Antibody Fv variants against a Bacillaceae iron-sulfur cluster biosynthesis family protein

The site on this target posed a mixed chemical problem. A loop of glycines and hydrophobic side chains offered nonpolar surface and backbone groups, while a nearby helix and strands carried both acids and bases. A binder had to cover the former without stranding the charges of the latter. All complexes here were modeled, and every binding outcome is a prediction drawn from them.

Target: MTPTISLDEDAKKFIEKKGNILTIFRSDVRSCCFVYEDVGVKYNSPKNVNYQYIEQEGLSIYVQNNLYFKNNHLNVGLSGIGPFKNIYIEGLDRF

Starting Fv: VH: QVQLQESGPGLVAPSQSLSITCTVSGFSPTVVTDNWVRQPPGKGLEWLGMINSSGRTLYNSALKSRLSISKDNSKSQVFLKMNSLHTDDTARYYCARSDLDGKLYWGQGTTLTVSS VL: DIVLTQSPASLSASVGETVTITCRASGNIGNLLAWYQQKQGKSPQLLVYYTNNLYDGVPSRFSGSGSGTQYSLKINSLQPEDFGSYYCQHSDPRPITFGGGTKLEIK

This is the structural model for those sequences.
């Protein structure tokens, strides 16, 4: 099921500067005693078919099939300090 | 040419609330991300949170219940509010602004002492 | 949350020496690591981001390296202005976290 996406304006402009591509993938975080689901981002197209494709506001957005979002909706924001910036994703539906 | 200046109360009693203002002067781009960072005396840096130009905030998870970051673009100001202060909140508080080109501007910081 | 552990906590070195400071992450951070310098009484200054990219104006004697959970900042031929504290920082995807710091003192 293809999720709906809210793009913050500064996140959109950042992705445009990176080449208009956002790939959102599952990135589990390991701690001493547990693993929990999280998300990672890349700014190039994925190499396999395990992604949903969404064209929105001039951007090509890929969302890995094994990610689930509350109300099937995700928010795309921008964080970071100086040139060290990253897109962050909100709305992940964790168990 | 962009300059940031933090201002705050200096001394606050425990259990009270903190409000620190970051005032931005000079020509600044409108698409920016503002971060708050603190440093207890003799200790390392701790990220508190950020606000982006869309008004969306992100907070340090350990402090999230006590923090609020907001801004007033008409006054070129970014605000940090922290409730239920402890003596452990004694620190120098910095604001930092980043634009989309990656330019990074720091304030000089302002010291908060939490003491009865 | 990711925890960053820096080592050593402090070190002494002479002008002209080469030093290496390390930062270990509690989990794989995918090269999303930055290094800062802070001189006493001053705001932090960015040195390196995305593991090995020098920030504008940073001398080439600074270099970063690493992958996975292990990262390093190398300072070749120390200059008097290089003494101070150094912090690693990661930023993916949340929250932003700093290491505990390394104090570099003149011997």
């Amino acid at each position: 099921m293809t999720p709906t996406i809210s793009l913050d304006e500064d996140a959109k402009k950042f992705i445009e500067k990176k080449g208009n591509i956002l790939t959102i993938f599952r990135s589990d975080v390991r701690s001493c005693c547990f693993v929990y689901e999280d998300v990672g981002v890349k700014y190039n197209s994925p190499k396999n078919v395990n992604y949903q494709y969404i064209e929105q506001e001039g951007l090509s957005i890929y969302v890995q099939n094994n990610l689930y979002f509350k109300n099937n909706h995700l928010n795309v924001g921008l964080s970071g300090i100086g040139p060290f910036k990253n897109i962050y994703i909100e709305g992940l539906d964790r168990f | 040419q962009v300059q940031l200046q933090e201002s705050g109360p200096g001394l606050v009693a425990p259990s009270q609330s903190l409000s620190i203002t970051c005032t931005v002067s000079g020509f600044s781009p409108t698409v920016v991300t503002d971060n708050w960072v603190r440093q207890p005396p003799g200790k390392g840096l701790e990220w508190l949170g950020m606000i982006n130009s869309s008004g969306r905030t992100l907070y340090n998870s350990a402090l999230k219940s006590r923090l609020s970051i907001s801004k007033d673009n008409s006054k070129s100001q970014v605000f940090l509010k922290m409730n239920s202060l402890h003596t452990d909140d004694t620190a120098r508080y910095y604001c930092a602004r980043s634009d989309l080109d990656g330019k990074l501007y720091w304030g000089q910081g302002t010291t908060l002492t939490v003491s009865s | 949350d990711i925890v960053l552990t820096q080592s050593p906590a402090s070190l002494s070195a002479s002008v002209g020496e080469t030093v290496t400071i390390t930062c270990r992450a509690s989990g794989n951070i995918g090269n999303l690591l930055a290094w800062y310098q802070q001189k006493q009484g001053k705001s932090p200054q960015l040195l390196v981001y995305y593991t090995n990219n020098l920030y504008d104006g940073v001398p080439s004697r600074f270099s970063g390296s690493g992958s996975g959970t292990q990262y390093s900042l190398k300072i070749n031929s120390l200059q008097p202005e290089d003494f101070g504290s150094y912090y690693c920082q990661h930023s993916d995807p949340r929250p932003i976290t700093f290491g505990g710091g390394t104090k570099l003192e003149i011997k």

Numbering is sequential along each chain, and binder residues are marked VH or VL. At the start, VL L32, A34, Y49, Y50, Q89 and S91 surrounded target F84, while VH reached from that loop to the helix around target D10 and K13.

Put simply, VH V31L + VH N52S was predicted to make the binder stick more tightly, and it became the running best. The longer leucine kept valine's contacts with target D10 and K13 and also reached E9. VH S52 gave up asparagine's hydrogen bond to target D8, but VH S54 took over that partner, releasing the E9 backbone. Wider coverage of the helix may have helped, though the mutations were not tested apart.

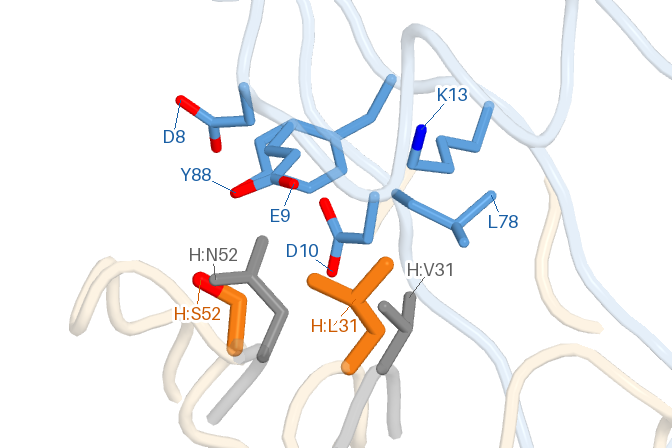
VH V31L + VH N52S near target D8, E9, D10 and K13, with old side chains gray, new ones orange and target residues blue. The close-ups each come from a single predicted structure, whose polar contacts are dashed; the text counts only contacts that most of the models share.

VH N35I + VL P93V weakened computed binding and was dropped. VH N35 had hydrogen-bonded to the backbone of target G80; isoleucine still lay against I81 but had no polar group for that bond. VL V93 touched target V41, where proline had only grazed D38, and the VH L100 backbone lost its bond to target K17. An unsatisfied loop backbone was one plausible cost.

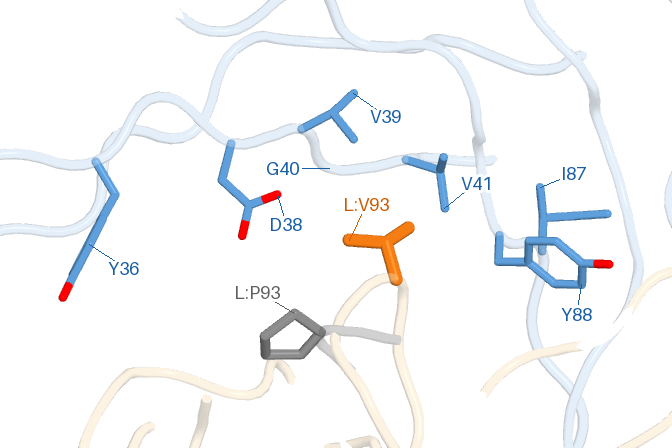
VL P93V beside target D38, V41 and Y88.

Per the model, VH D99Y + VH D101G + VL S91N probably impaired recognition severely, so it was discarded. The VH D99 backbone bond to target K85 and the VH D101 salt bridge to K17 both vanished. The Fv adopted a different pose, with VL N91 bonding to the target C33 backbone and touching F34 and V35, far from serine's place by F84. With the whole interface shifted, no single mutation could be blamed.

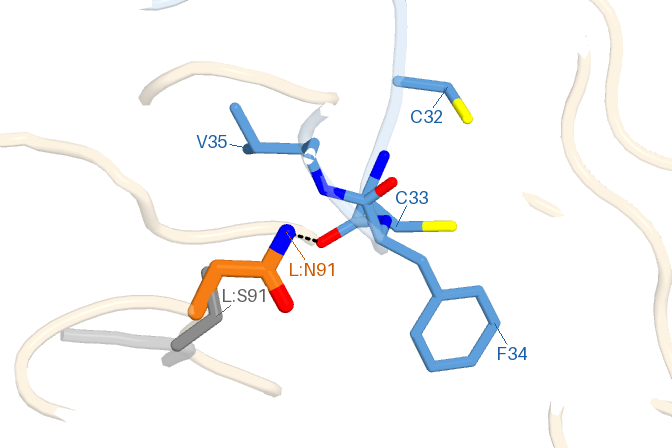
VL S91N near target C32, C33, F34 and V35, with the old binder laid onto the new pose.

In our computational screen, VH T33I + VL D92N + VL P95T was predicted to strengthen binding, and all three mutations were carried forward. Threonine had only skimmed the target, whereas VH I33 settled against L78, S79 and K85. VL N92 made little contact and VL T95 none that persisted, but between them VL P93 gained a backbone bond to target S79 and contact with N86. Either the added nonpolar bulk or a reseated CDR-L3 could have contributed.

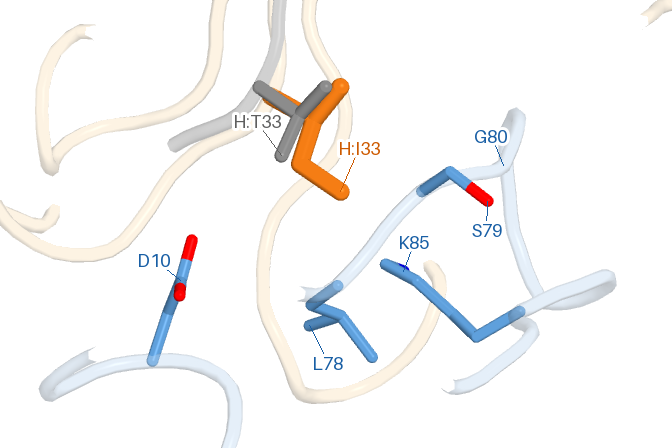
VH T33I among target L78, S79, G80 and K85.

VH N35G + VL Y50K made the modeled binder stick far less tightly and was not kept. Glycine lost the bond to the target G80 backbone and most contact with I81, and VH I33 slipped off S79 and K85. VL K50 still touched target F84 but lacked tyrosine's bond to the K85 backbone. This second setback involving VH N35 suggested that its amide helped anchor the loop, although lysine may have added a penalty.

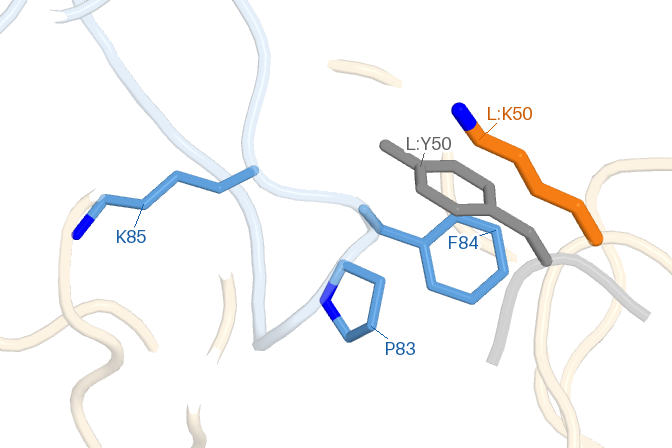
VL Y50K beside target P83, F84 and K85.

VL A34P + VL S91D weakened predicted binding, leaving the running best in place. Both positions still touched target F84, and aspartate added a hydrogen bond to N86, while VL P93 lost contact with N86. These contacts did not explain the decline. Burying a charge beside an aromatic ring, or forcing proline into a strand, may have been costly.

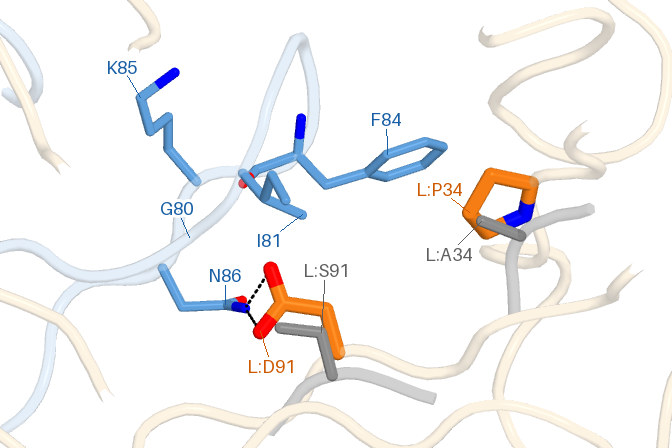
VL A34P + VL S91D around target F84 and N86.

Per the model, VH I33V + VH S52R probably left recognition intact, and it was not adopted. Valine withdrew from the snug fit isoleucine had against target L78, S79 and K85. Arginine, unlike the short serine, stretched along target L78, S79 and Y88 to a salt bridge with E90, while VH S54 and R56 lost contact with D8. Gains and losses may have canceled.

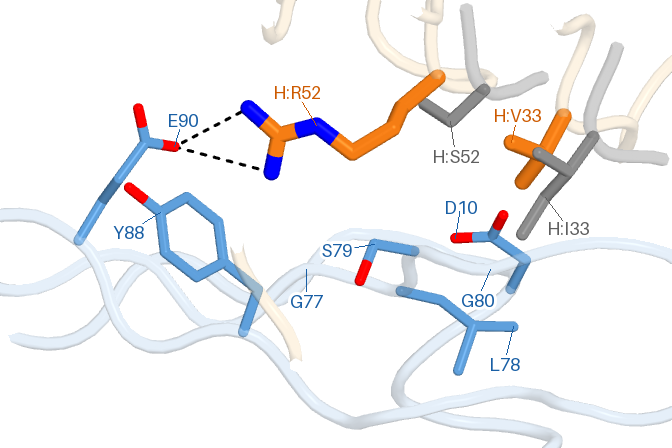
VH I33V + VH S52R near target L78, S79, Y88 and E90.

VH S52T + VL P93S was predicted to leave binding unchanged, so the running best stood. Threonine, like serine, only brushed target D10 and L78. VL S93 lost proline's contact with target N86 but kept Y88 and the backbone bond to S79, which needs no particular side chain. VH S53 lost its bond to target D10 without evident cost.

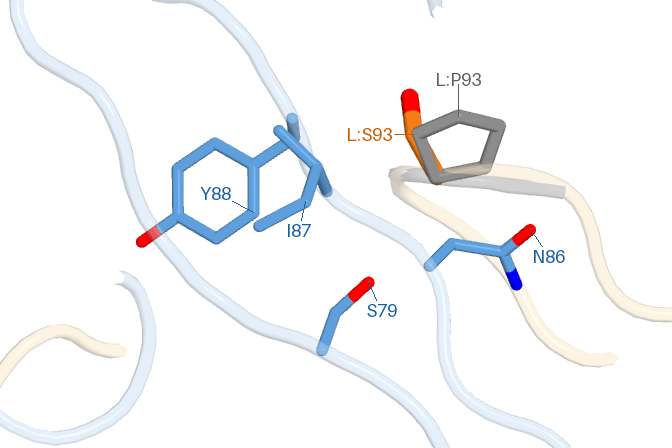
VL P93S beside target S79, N86 and Y88.

Put simply, VH L58F + VL N31D made the binder stick more tightly in the model, giving a new running best. Phenylalanine replaced leucine against target Y88, offering one aromatic ring to another. VH S52 now also touched and hydrogen-bonded to Y88, and VH S54 regained its bond to target D8, though VH L31 left K13. VL position 31 had no lasting contact before or after. Better enclosure of Y88 was the likelier explanation, but a longer-range effect of the new charge remained possible.

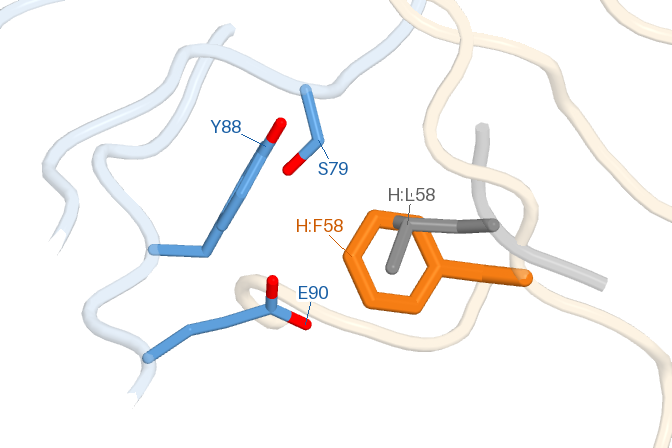
VH L58F near target S79, Y88 and E90.

VH I33V + VH R56K + VL R94K had no appreciable effect on computed binding and was set aside. Of isoleucine's partners, valine retained only target S79. Both lysines preserved the arginines' salt bridges to target E90, and VL K94 kept the bond to the I89 backbone, although it sat near the target's own positively charged R94. Either basic side chain apparently suited this acidic spot.

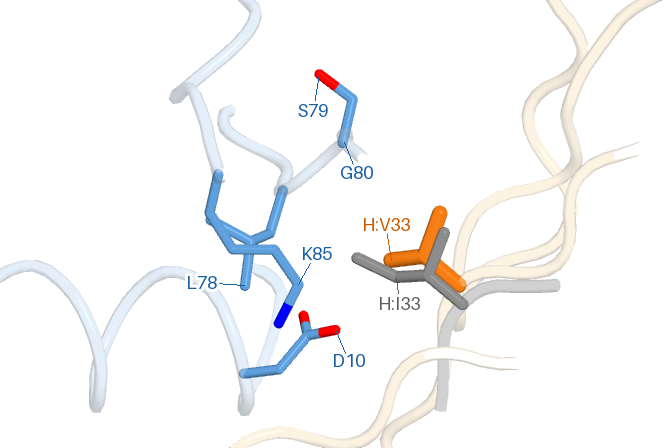
VH I33V near target L78, S79 and K85.

Per the model, VH L31G + VH S53E + VL Y49F probably impaired recognition, and it was rejected. Glycine gave up leucine's contacts with target E9 and D10. VH E53 bonded to D10 through its backbone but brought an acidic side chain to an acidic patch, and VH S52 let go of target Y88. VL F49 covered target P83 and F84 as tyrosine had, so the VH mutations seemed the likelier cause.

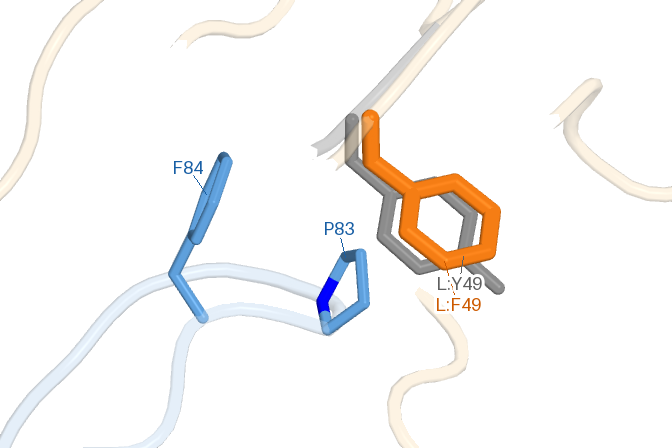
VL Y49F beside target P83 and F84, with the old binder laid onto the new pose.

In our screen, VH D101T + VL Y50Q was predicted to leave binding about the same, and neither mutation was retained. VH D101 by then only grazed target K17, so threonine had little to lose. VL Q50 stayed against target F84 without the bond to the K85 backbone. That bond therefore looked dispensable, pointing to VH N35G or the lysine itself as the cause of the earlier large loss.

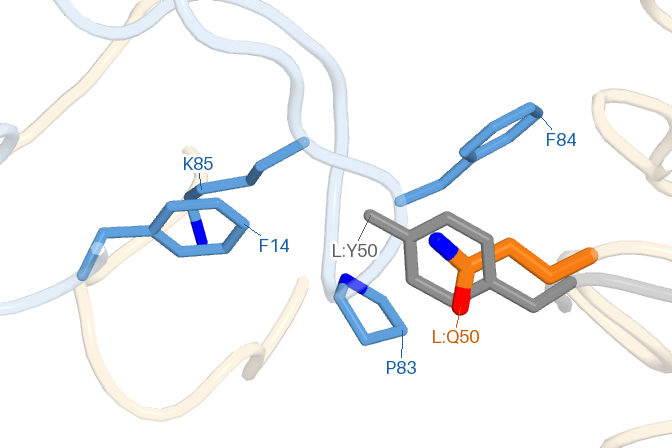
VL Y50Q near target P83, F84 and K85.

VH I33V + VL L33E left the modeled binder sticking much as before and was not carried forward. Valine again kept target S79 while losing L78 and K85. VL position 33 scarcely touched target F84 as either leucine or glutamate. The repeated tolerance of valine suggested that isoleucine's extra reach was not essential.

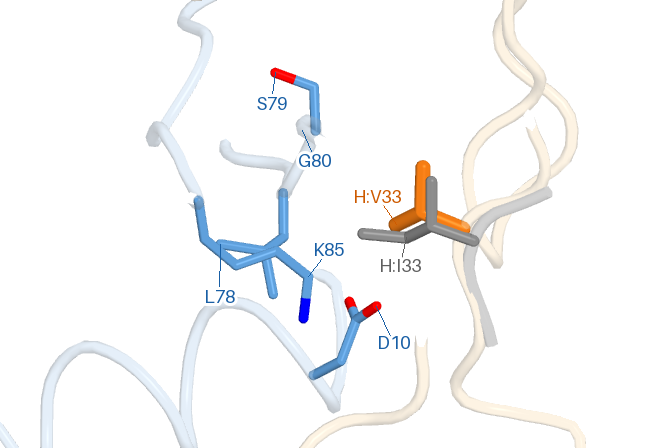
VH I33V beside target L78, S79, G80 and K85.

VH L100E + VL S91Y weakened predicted binding and was dropped. Glutamate traded leucine's contacts with target D10 and K13 for a salt bridge to K17. Tyrosine spread beyond serine's partners, target F84 and N86, to S79 and G80, adding hydrogen bonds. Meanwhile VH L31 lost target E9 and VH S52 lost Y88. The bulky ring may have displaced other contacts, and an exposed salt bridge may have been poor compensation for leucine.

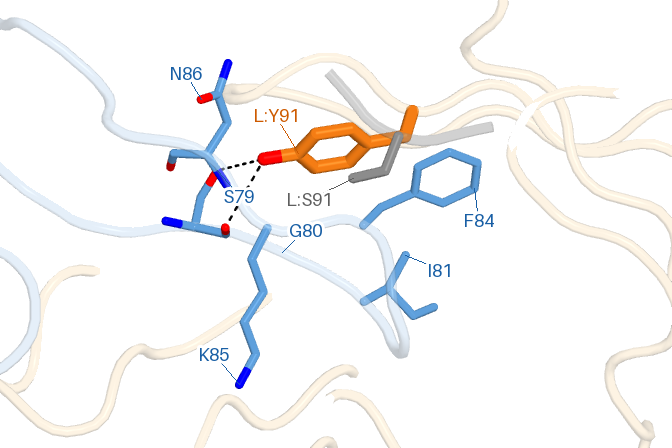
VL S91Y among target S79, G80, F84 and N86.

Per the model, VH R56T + VH G102A + VL Y49F probably left recognition intact, so the running best was unchanged. Threonine lost arginine's salt bridge to target E90 but still touched it and hydrogen-bonded to Y88. Alanine met target P83, which glycine had only skirted, while VL F49 kept P83 and lost F84. The VH R56 charge seemed replaceable in this combination.

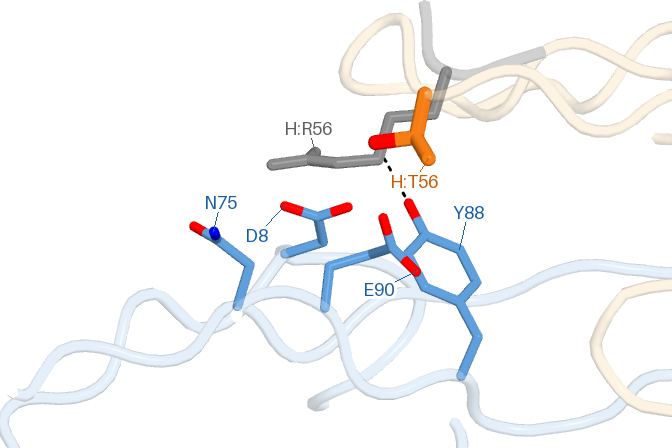
VH R56T near target D8, Y88 and E90.

The best design overall was VH V31L + T33I + N52S + L58F with VL N31D + D92N + P95T. It was predicted to bind far better than the start, with a confidently modeled interface.

Final Fv: VH: QVQLQESGPGLVAPSQSLSITCTVSGFSPTLVIDNWVRQPPGKGLEWLGMISSSGRTFYNSALKSRLSISKDNSKSQVFLKMNSLHTDDTARYYCARSDLDGKLYWGQGTTLTVSS VL: DIVLTQSPASLSASVGETVTITCRASGNIGDLLAWYQQKQGKSPQLLVYYTNNLYDGVPSRFSGSGSGTQYSLKINSLQPEDFGSYYCQHSNPRTITFGGGTKLEIK

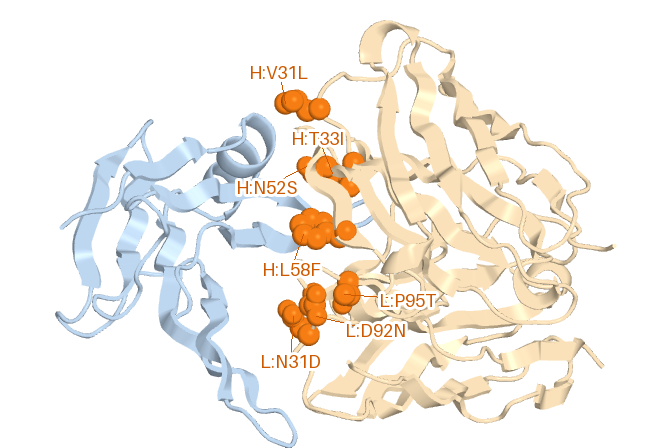
The final complex, with the target pale blue, the binder pale orange and side chains that differ from the start as orange spheres.

The predictions favored a binder that enclosed the target loop from G80 to F84. VH N35 supplied an amide for the G80 backbone, VH L104 and W106 and VL I96 covered I81, and VL L46, Y49 and Y55 covered P83. Beside target F84, small uncharged residues at VL A34 and S91 fared best. On the flanks, the preferred designs placed leucines at VH 31 and 100 against the helix, isoleucine or valine at VH 33 by target S79, and phenylalanine at VH 58 against Y88. Serines at VH 52 to 54 served target Y88, D10 and D8, and a basic residue at VL 94 paired with E90.

Changes to avoid, on these predictions, were replacing VH N35 or VL S91, stripping nonpolar bulk from the helix contacts, and adding acid beside target D10. Each was seen only alongside other mutations, so these cautions remain inferences. An extra hydrogen bond or salt bridge was no guarantee of better predicted binding.